# Editing a nanobody against a Schistosoma PCI domain-containing protein

The target, a PCI domain-containing protein from Schistosoma: MKLSLEHVKEKWRSNTDYHWVCEQFKSIRQDLTVQGIEDDFAVSVYEAHADVALEAGDFEEFHQCQSQLLRLHKEGLGVSRLLEFTAYRLLYYIFTLDILGKLIALRKLLYYPTGA

The starting nanobody binder, numbered sequentially along its chain: EVQLVESGGGLVQPGGSLRLSCAASGRTSSVFGMGWFRQAPGQEREFVALIHPDVGVTDYSDSAKGRFTISRDNAKNTVYLQMNSLKPEDTGVYFCAAFRLSRGLEEYWGQGTQVTVSS

Computed backbone of the complex, before any changes:
């Protein structure tokens, strides 16, 4: 599994198609789940996938990686990049709260409520 | 895809209360907003209440503030709208909405549940 992880990371750096890279990361993550691996190696897989997803603008996959990292962080794993990924999680919440605020404001502007 | 199922609508007298439920299923992990909109006959659909399921931040229309409360279950897949001090003006079809972030913004809507407030 460590060789597979390094291979996929190297392919991403050589400008391989994101869809292929993402599918390889998902395959490695599935193997972690099937084998019950929840150690610092599992953290490194989710961190690497999150880095790639963020570079590619794949917010859905990034959020899924963050959810798994949060669980592993709560178990005391992944301390080296903990602050970095906590900051990413906070930025994601700020971003999605901003979208909701804009959606509501646009709806009020285009369709003014009459319930006063 | 996300599927939304509303329940809890009905007939109630003025001053009464109702609790609406909206259960989400499917690809809900990237849903970052859930809420309620309502539509009276001959009118546009209007905002009532919204919640960010992960953070728990809420927002309400002016007509809903102080009377309605939006909340979520522990799994963050079901949202509730507690409606108190109901008025005839609250009558309409109440639609659940979910906002999902994938490559872009996606909106999902339920079929609606009728709320009728009349004496």
């Amino acid at each position: 599994m460590k060789l597979s992880l390094e291979h996929v990371k190297e392919k991403w750096r050589s400008n391989t198609d994101y869809h292929w890279v993402c599918e390889q990361f998902k395959s490695i993550r599935q193997d972690l789940t099937v084998q019950g691996i929840e150690d610092d190696f599992a953290v490194s897989v989710y961190e690497a996938h999150a880095d790639v997803a963020l570079e590619a603008g794949d917010f859905e996959e990034f959020h899924q990686c963050q959810s798994q990292l949060l669980r592993l962080h709560k178990e005391g794993l992944g301390v080296s990049r903990l602050l970095e990924f906590t900051a990413y999680r906070l930025l994601y919440y700020i971003f999605t709260l901003d979208i909701l605020g804009k959606l509501i404001a646009l709806r009020k502007l285009l369709y003014y409520p009459t319930g006063a | 895809e996300v599927q939304l199922v509303e329940s809890g609508g009905g007939l109630v007298q003025p001053g009464g209360s109702l609790r609406l439920s909206c259960a989400a299923s499917g690809r809900t992990s990237s849903v970052f907003g859930m809420g309620w909109f309502r539509q009276a006959p001959g009118q546009e659909r209007e905002f009532v209440a919204l919640i960010h399921p992960d953070v728990g931040v809420t927002d309400y229309s002016d007509s809903a503030k102080g009377r309605f409360t939006i909340s979520r279950d522990n799994a963050k897949n079901t949202v509730y709208l507690q409606m108190n001090s109901l008025k005839p003006e609250d009558t309409g079809v109440y639609f659940c909405a979910a906002f999902r972030l994938s490559r872009g913004l996606e909106e999902y809507w339920g079929q609606g549940t009728q709320v009728t407030v009349s004496s």

The structures and binding effects described here, however plausible, are computed rather than measured.

## CDR2 and the neighboring loops

Does the binder gain or lose affinity with V55L and D59W? It gains predicted affinity, and both edits are carried forward. In CDR2, L55 keeps valine's contacts with target Y93 and L97. Where D59 met only target I104, W59 spans L97, L100 and I104. A broad aromatic ring probably suits this nonpolar helical patch better than a charge, though either edit could contribute.

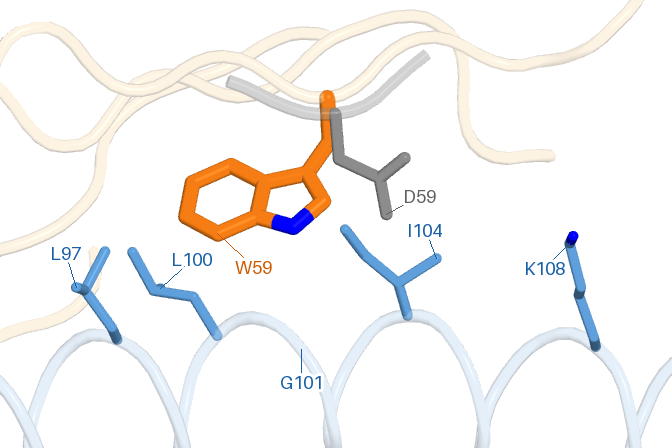
D59W near target L97, L100 and I104, with the old side chain gray, the new one orange and target residues blue. Throughout, dashed lines are the polar contacts of just the one model drawn; a bond that most other predictions lack is treated as absent in the text.

Should S30N and R103F go into affinity maturation? Not as a pair on this design: predicted binding falls sharply. Beforehand, S30 in CDR1 touches target E60, while R103 in CDR3 lies against target Y18 and D58 and hydrogen-bonds to the A56 backbone. The variant cannot be placed reliably, so contacts cannot explain the loss.

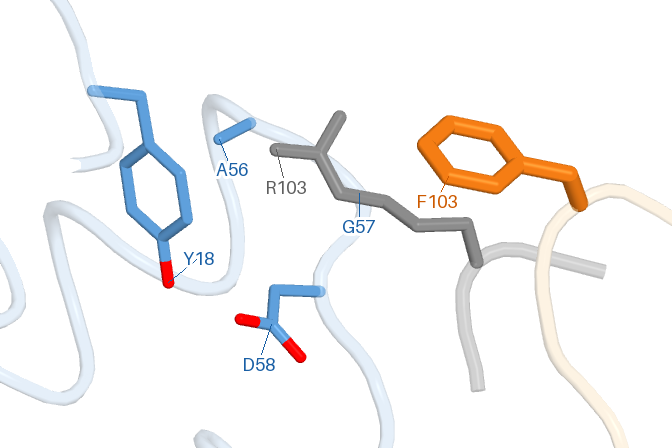
R103F overlaid on the earlier pose, beside target Y18, A56, G57 and D58.

Is it true that a variant with D54E and R103F binds about as well as the best design so far? No, it is predicted to bind better, and both edits stay. In CDR2, D54 only grazes target H63 and Y93, whereas the longer E54 hydrogen-bonds to both. F103 gives up arginine's hydrogen bond and rests on target Y18, G57 and D58. Glutamate's reach plausibly helps, but its share is not isolated.

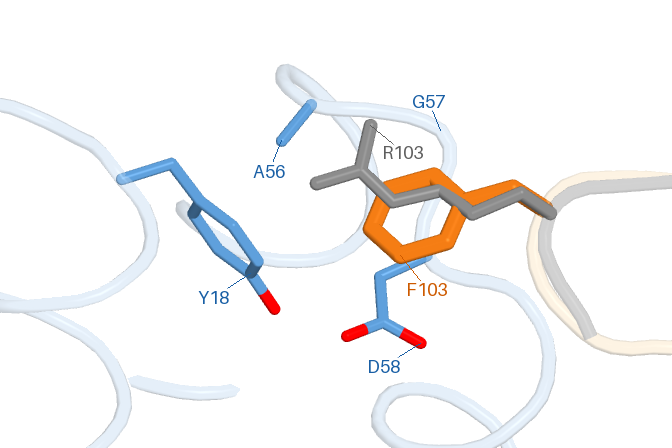
R103F beside target Y18, A56, G57 and D58.

Is binding lower or higher after S30N and F32V in CDR1? Predicted binding is higher, making this the best design so far. N30 keeps the contact with target E60, adds H63 and hydrogen-bonds to Y92. The smaller V32 retains target T96 and L100 but loses I99. N30 and F103, unfavorable together earlier, now coexist, so their effect seems to depend on the surrounding residues.

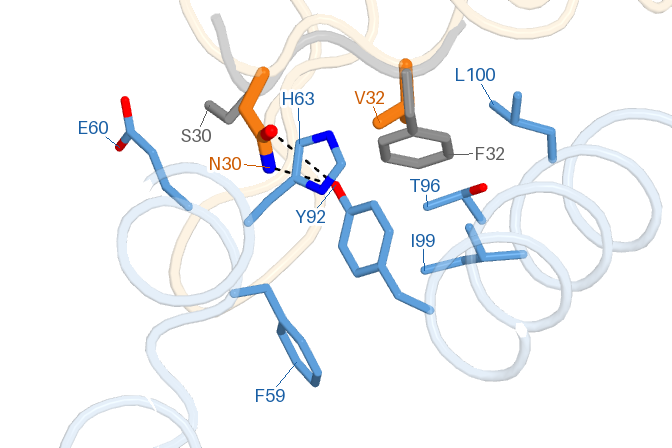
S30N and F32V with target E60, H63, Y92, T96, I99 and L100.

Do N30L and R100H bring a gain or a loss of affinity? They bring a large predicted loss and are dropped. L30 still touches target E60, H63 and Y92, but its side chain cannot hydrogen-bond. In CDR3, H100 loses arginine's salt bridge to target E60, and binder S102 loses its backbone bond to target F59. These missing polar links are a likely cause.

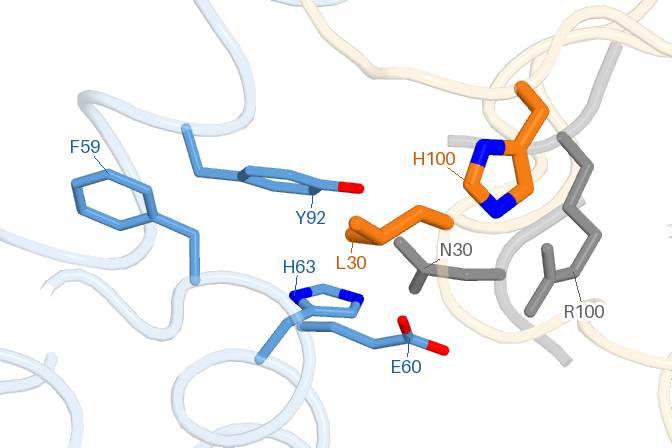
N30L and R100H near target F59, E60, H63 and Y92.

## Around the target's nonpolar patch

Do the CDR2 edits P53L and T58I belong in affinity maturation? No, they are expected to undermine binding severely. Neither position has a stable target contact before or after, yet the binder adopts a different pose. The effect may be indirect, perhaps because proline helps shape the loop.

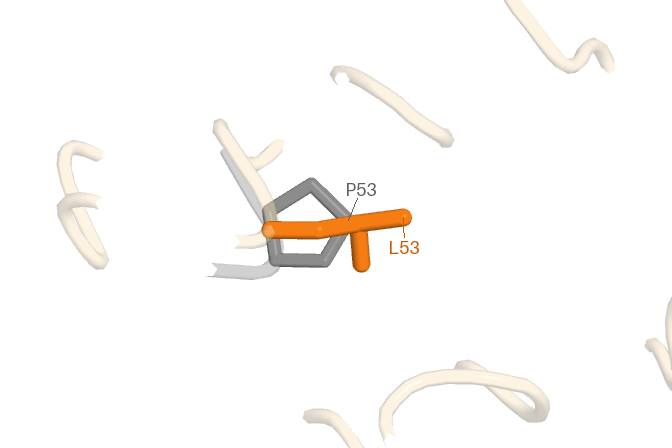
P53L with the old binder overlaid on the new pose and no target residue near enough to draw.

True or false: G33Y and W59M leave binding about equal? False; modelled binding is far worse, and neither is kept. In CDR1, G33 only brushes target L100, while Y33 contacts T96, I99 and L100 and bonds to the T96 backbone. However, M59 loses target L97, and binder V32 and F99 lose target L100. Tyrosine may crowd its neighbors, and methionine may cover the patch less well.

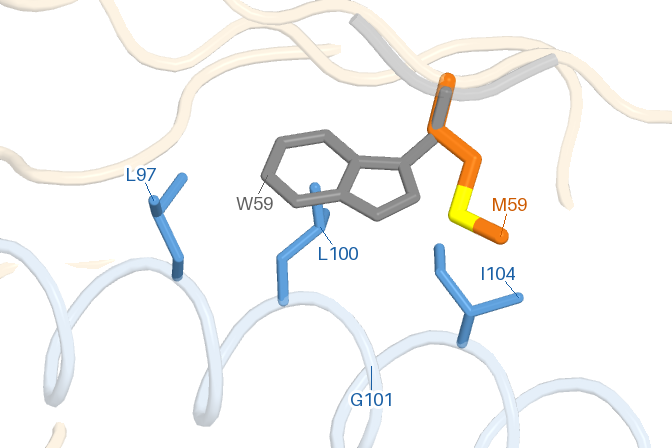
W59M against target L97, L100, G101 and I104.

Is binding lower or higher with G33L and L50A? It is predicted to be much lower, so both are discarded. Previously G33 sits close to target L100, and L50 in CDR2 touches target L100 and I104. No dependable pose emerges, leaving crowding at binder position 33 and lost packing at 50 as conjectures.

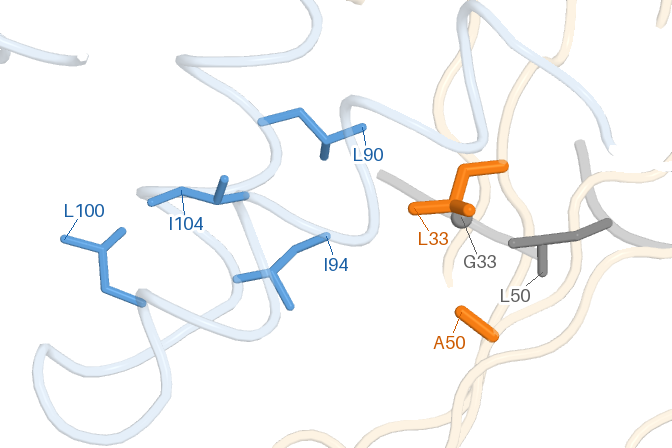
G33L and L50A with target L90, I94, L100 and I104.

Does the binder gain or lose affinity through H52L and S102I? It loses heavily in the prediction, and the edits are set aside. H52 in CDR2 normally hydrogen-bonds to target T96, and S102 in CDR3 pairs backbones with target F59. The variant's placement is uncertain, but leucine cannot replace histidine's polar ring, and branched isoleucine might hinder the backbone pairing.

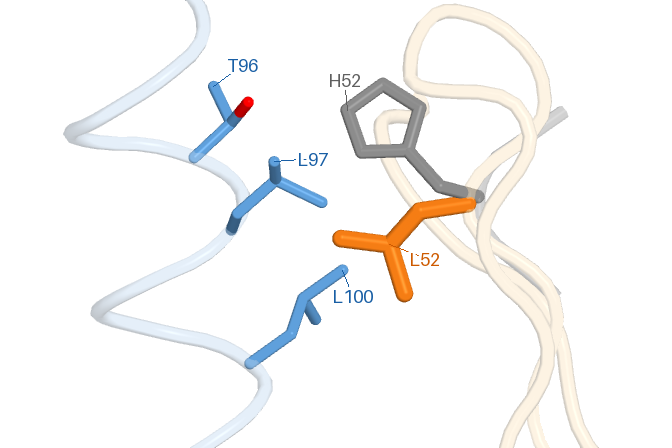
H52L overlaid on the earlier pose, near target T96, L97 and L100.

Should G33R and V57P advance to affinity maturation? No, computed binding is far weaker. Unlike glycine, R33 bonds to the backbones of target T96 and L97 and reaches I104, while P57 in CDR2 keeps valine's contact with target L97. But the pose shifts: binder L50 loses target L100 and I104, and framework F47 loses target I104. All three larger residues tried at position 33 accompany large losses, suggesting limited room, although each comes with a second edit.

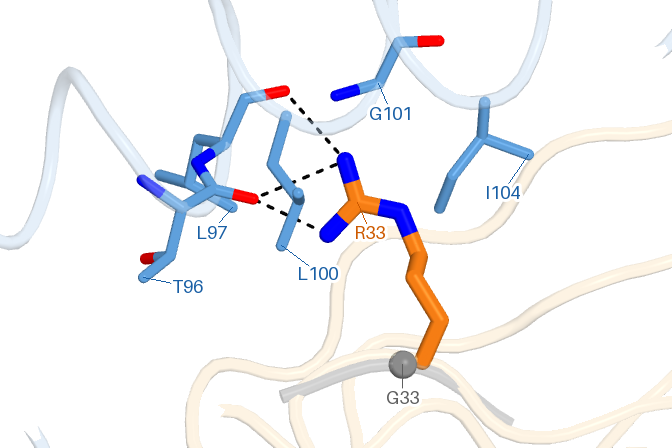
G33R near target T96, L97, L100 and I104.

## CDR3 and the polar contacts

Is it true that binding stays about equal with N30S and E107V? No, it is predicted to be far worse, so neither is adopted. The edits remove the asparagine that bonds to target Y92 and the CDR3 glutamate that forms a salt bridge with target R107. Either could matter, but there is no trustworthy pose to show the new contacts.

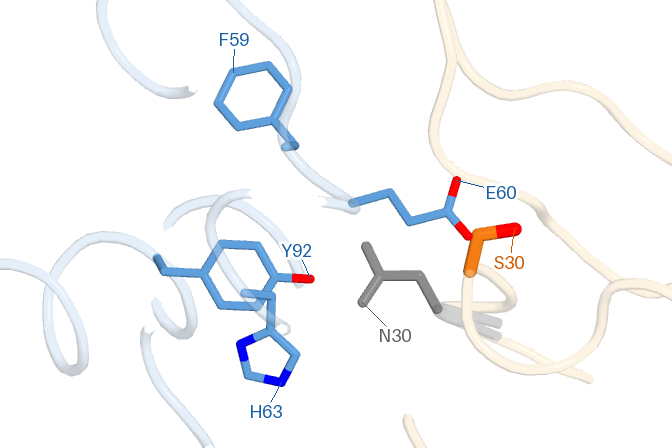
N30S overlaid on the earlier pose, beside target E60, H63 and Y92.

Is binding lower or higher after the reversions E54D and F103R? Expected binding is far lower, so E54 and F103 stay. The variant has no reliable pose, but shorter aspartate may fail to bond to target H63 and Y93, and arginine replaces the ring resting on target Y18. Both variants combining binder N30 with D54 fare badly, hinting that these positions depend on each other.

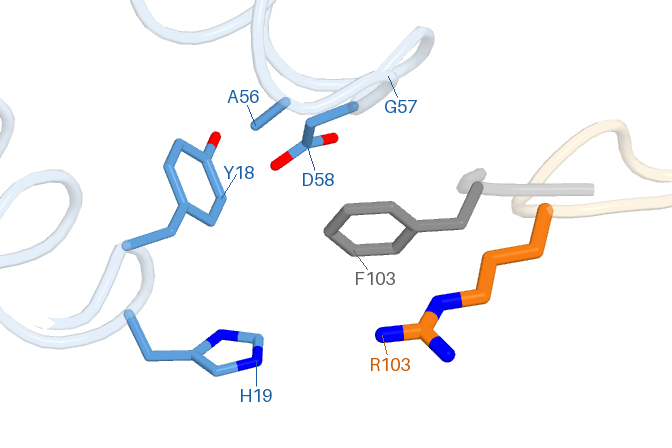
F103R overlaid on the earlier pose, near target Y18, G57 and D58.

Is affinity gained or lost with S29Y and S102A? Neither; predicted affinity is about the same, and the best design so far stands. In CDR1, Y29 trades serine's hydrogen bond to target E60 for packing against E60, H63 and Q64 and a bond to the Q64 backbone. A102 preserves the backbone bond to target F59, which evidently needs no serine hydroxyl.

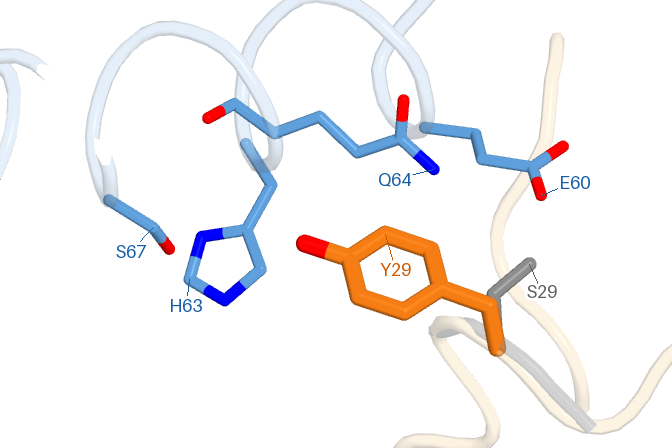
S29Y beside target E60, H63, Q64 and S67.

Should the CDR3 edits S102N and L105E enter affinity maturation? No, this step greatly weakens predicted binding. The pose changes: N102 loses the bond to target F59 and merely skims L70, while E105 has no lasting contact to replace leucine's with target I99. Placing a charge against that nonpolar residue is plausibly costly, though asparagine may contribute.

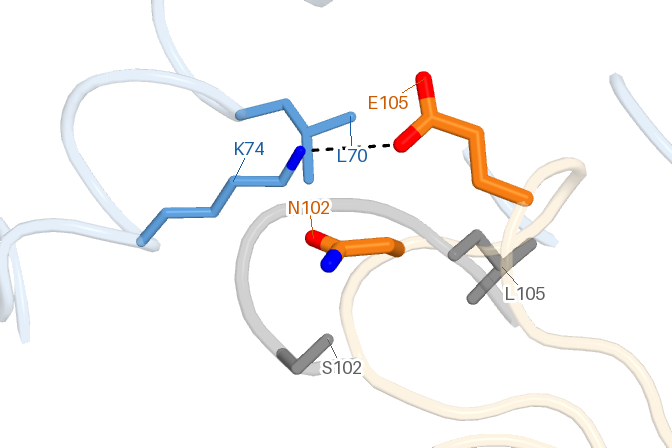
S102N and L105E near target L70 and K74, with the old binder overlaid on the new pose.

True or false: a variant with R100L and S102W roughly matches the best design so far? False; its computed binding is much worse, and it is dropped. Leucine cannot keep arginine's salt bridge to target E60, and bulky tryptophan may obstruct the backbone bond to target F59. Without a credible pose, both explanations remain tentative.

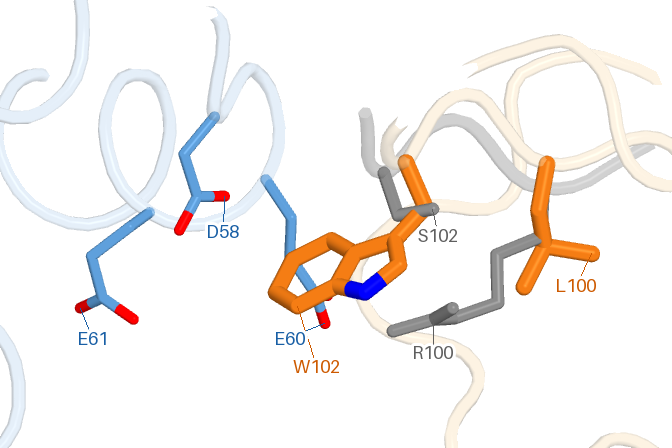
R100L and S102W overlaid on the earlier pose, near target D58, E60 and E61.

Is binding lower or higher after V57P and F103Y? It is predicted to be lower, and neither edit is kept. P57 still touches target L97, but Y103 loses target Y18 while retaining G57 and D58. Binder V32 and F99 also lose target L100. The added hydroxyl may displace the ring, or proline may distort CDR2.

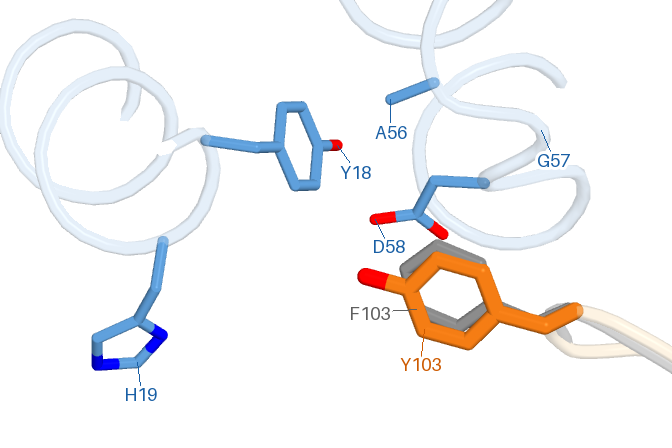
F103Y with target Y18, G57 and D58.

## The whole interface

The best design overall carries S30N, F32V, D54E, V55L, D59W and R103F. It is predicted to bind far better than the starting nanobody, with moderate confidence in its modelled interface.

Its sequence is: EVQLVESGGGLVQPGGSLRLSCAASGRTSNVVGMGWFRQAPGQEREFVALIHPELGVTWYSDSAKGRFTISRDNAKNTVYLQMNSLKPEDTGVYFCAAFRLSFGLEEYWGQGTQVTVSS

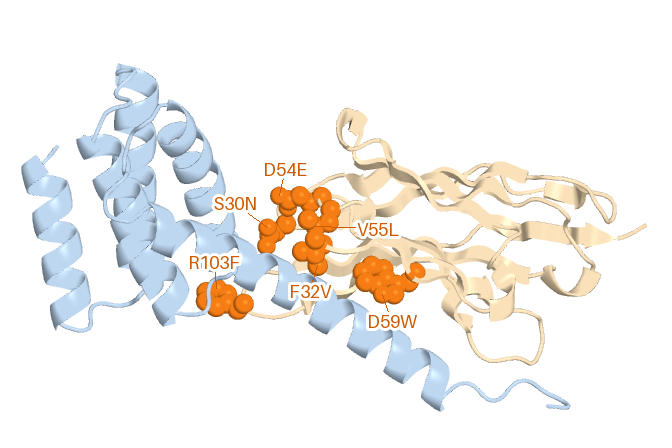
The final complex, with the target pale blue, the binder pale orange and side chains that differ from the start as orange spheres.

The predictions favor nonpolar cover over target L97, L100 and I104, supplied by binder V32, F47, L50, L55, V57, W59 and F99. In CDR3, they favor leucine at 105 against target I99 and phenylalanine at 103 against target Y18, with binder L101 resting on target F59, Y92 and F95.

Around this packing, they favor polar side chains with enough reach: binder N30 to target Y92, H52 to target T96, and E54 to target H63 and Y93. Opposite charges pair binder R100 with target E60 and binder E107 with target R107. Serine or alanine at binder position 102 preserves the backbone bond to target F59.

The predictions argue against bulk at binder positions 33 and 102, a charge at 105, removing proline at 53 or adding it at 57, and giving up the polar links at 30, 52, 54, 100 and 107. Because the edits come in pairs, each of these single-position preferences is an inference.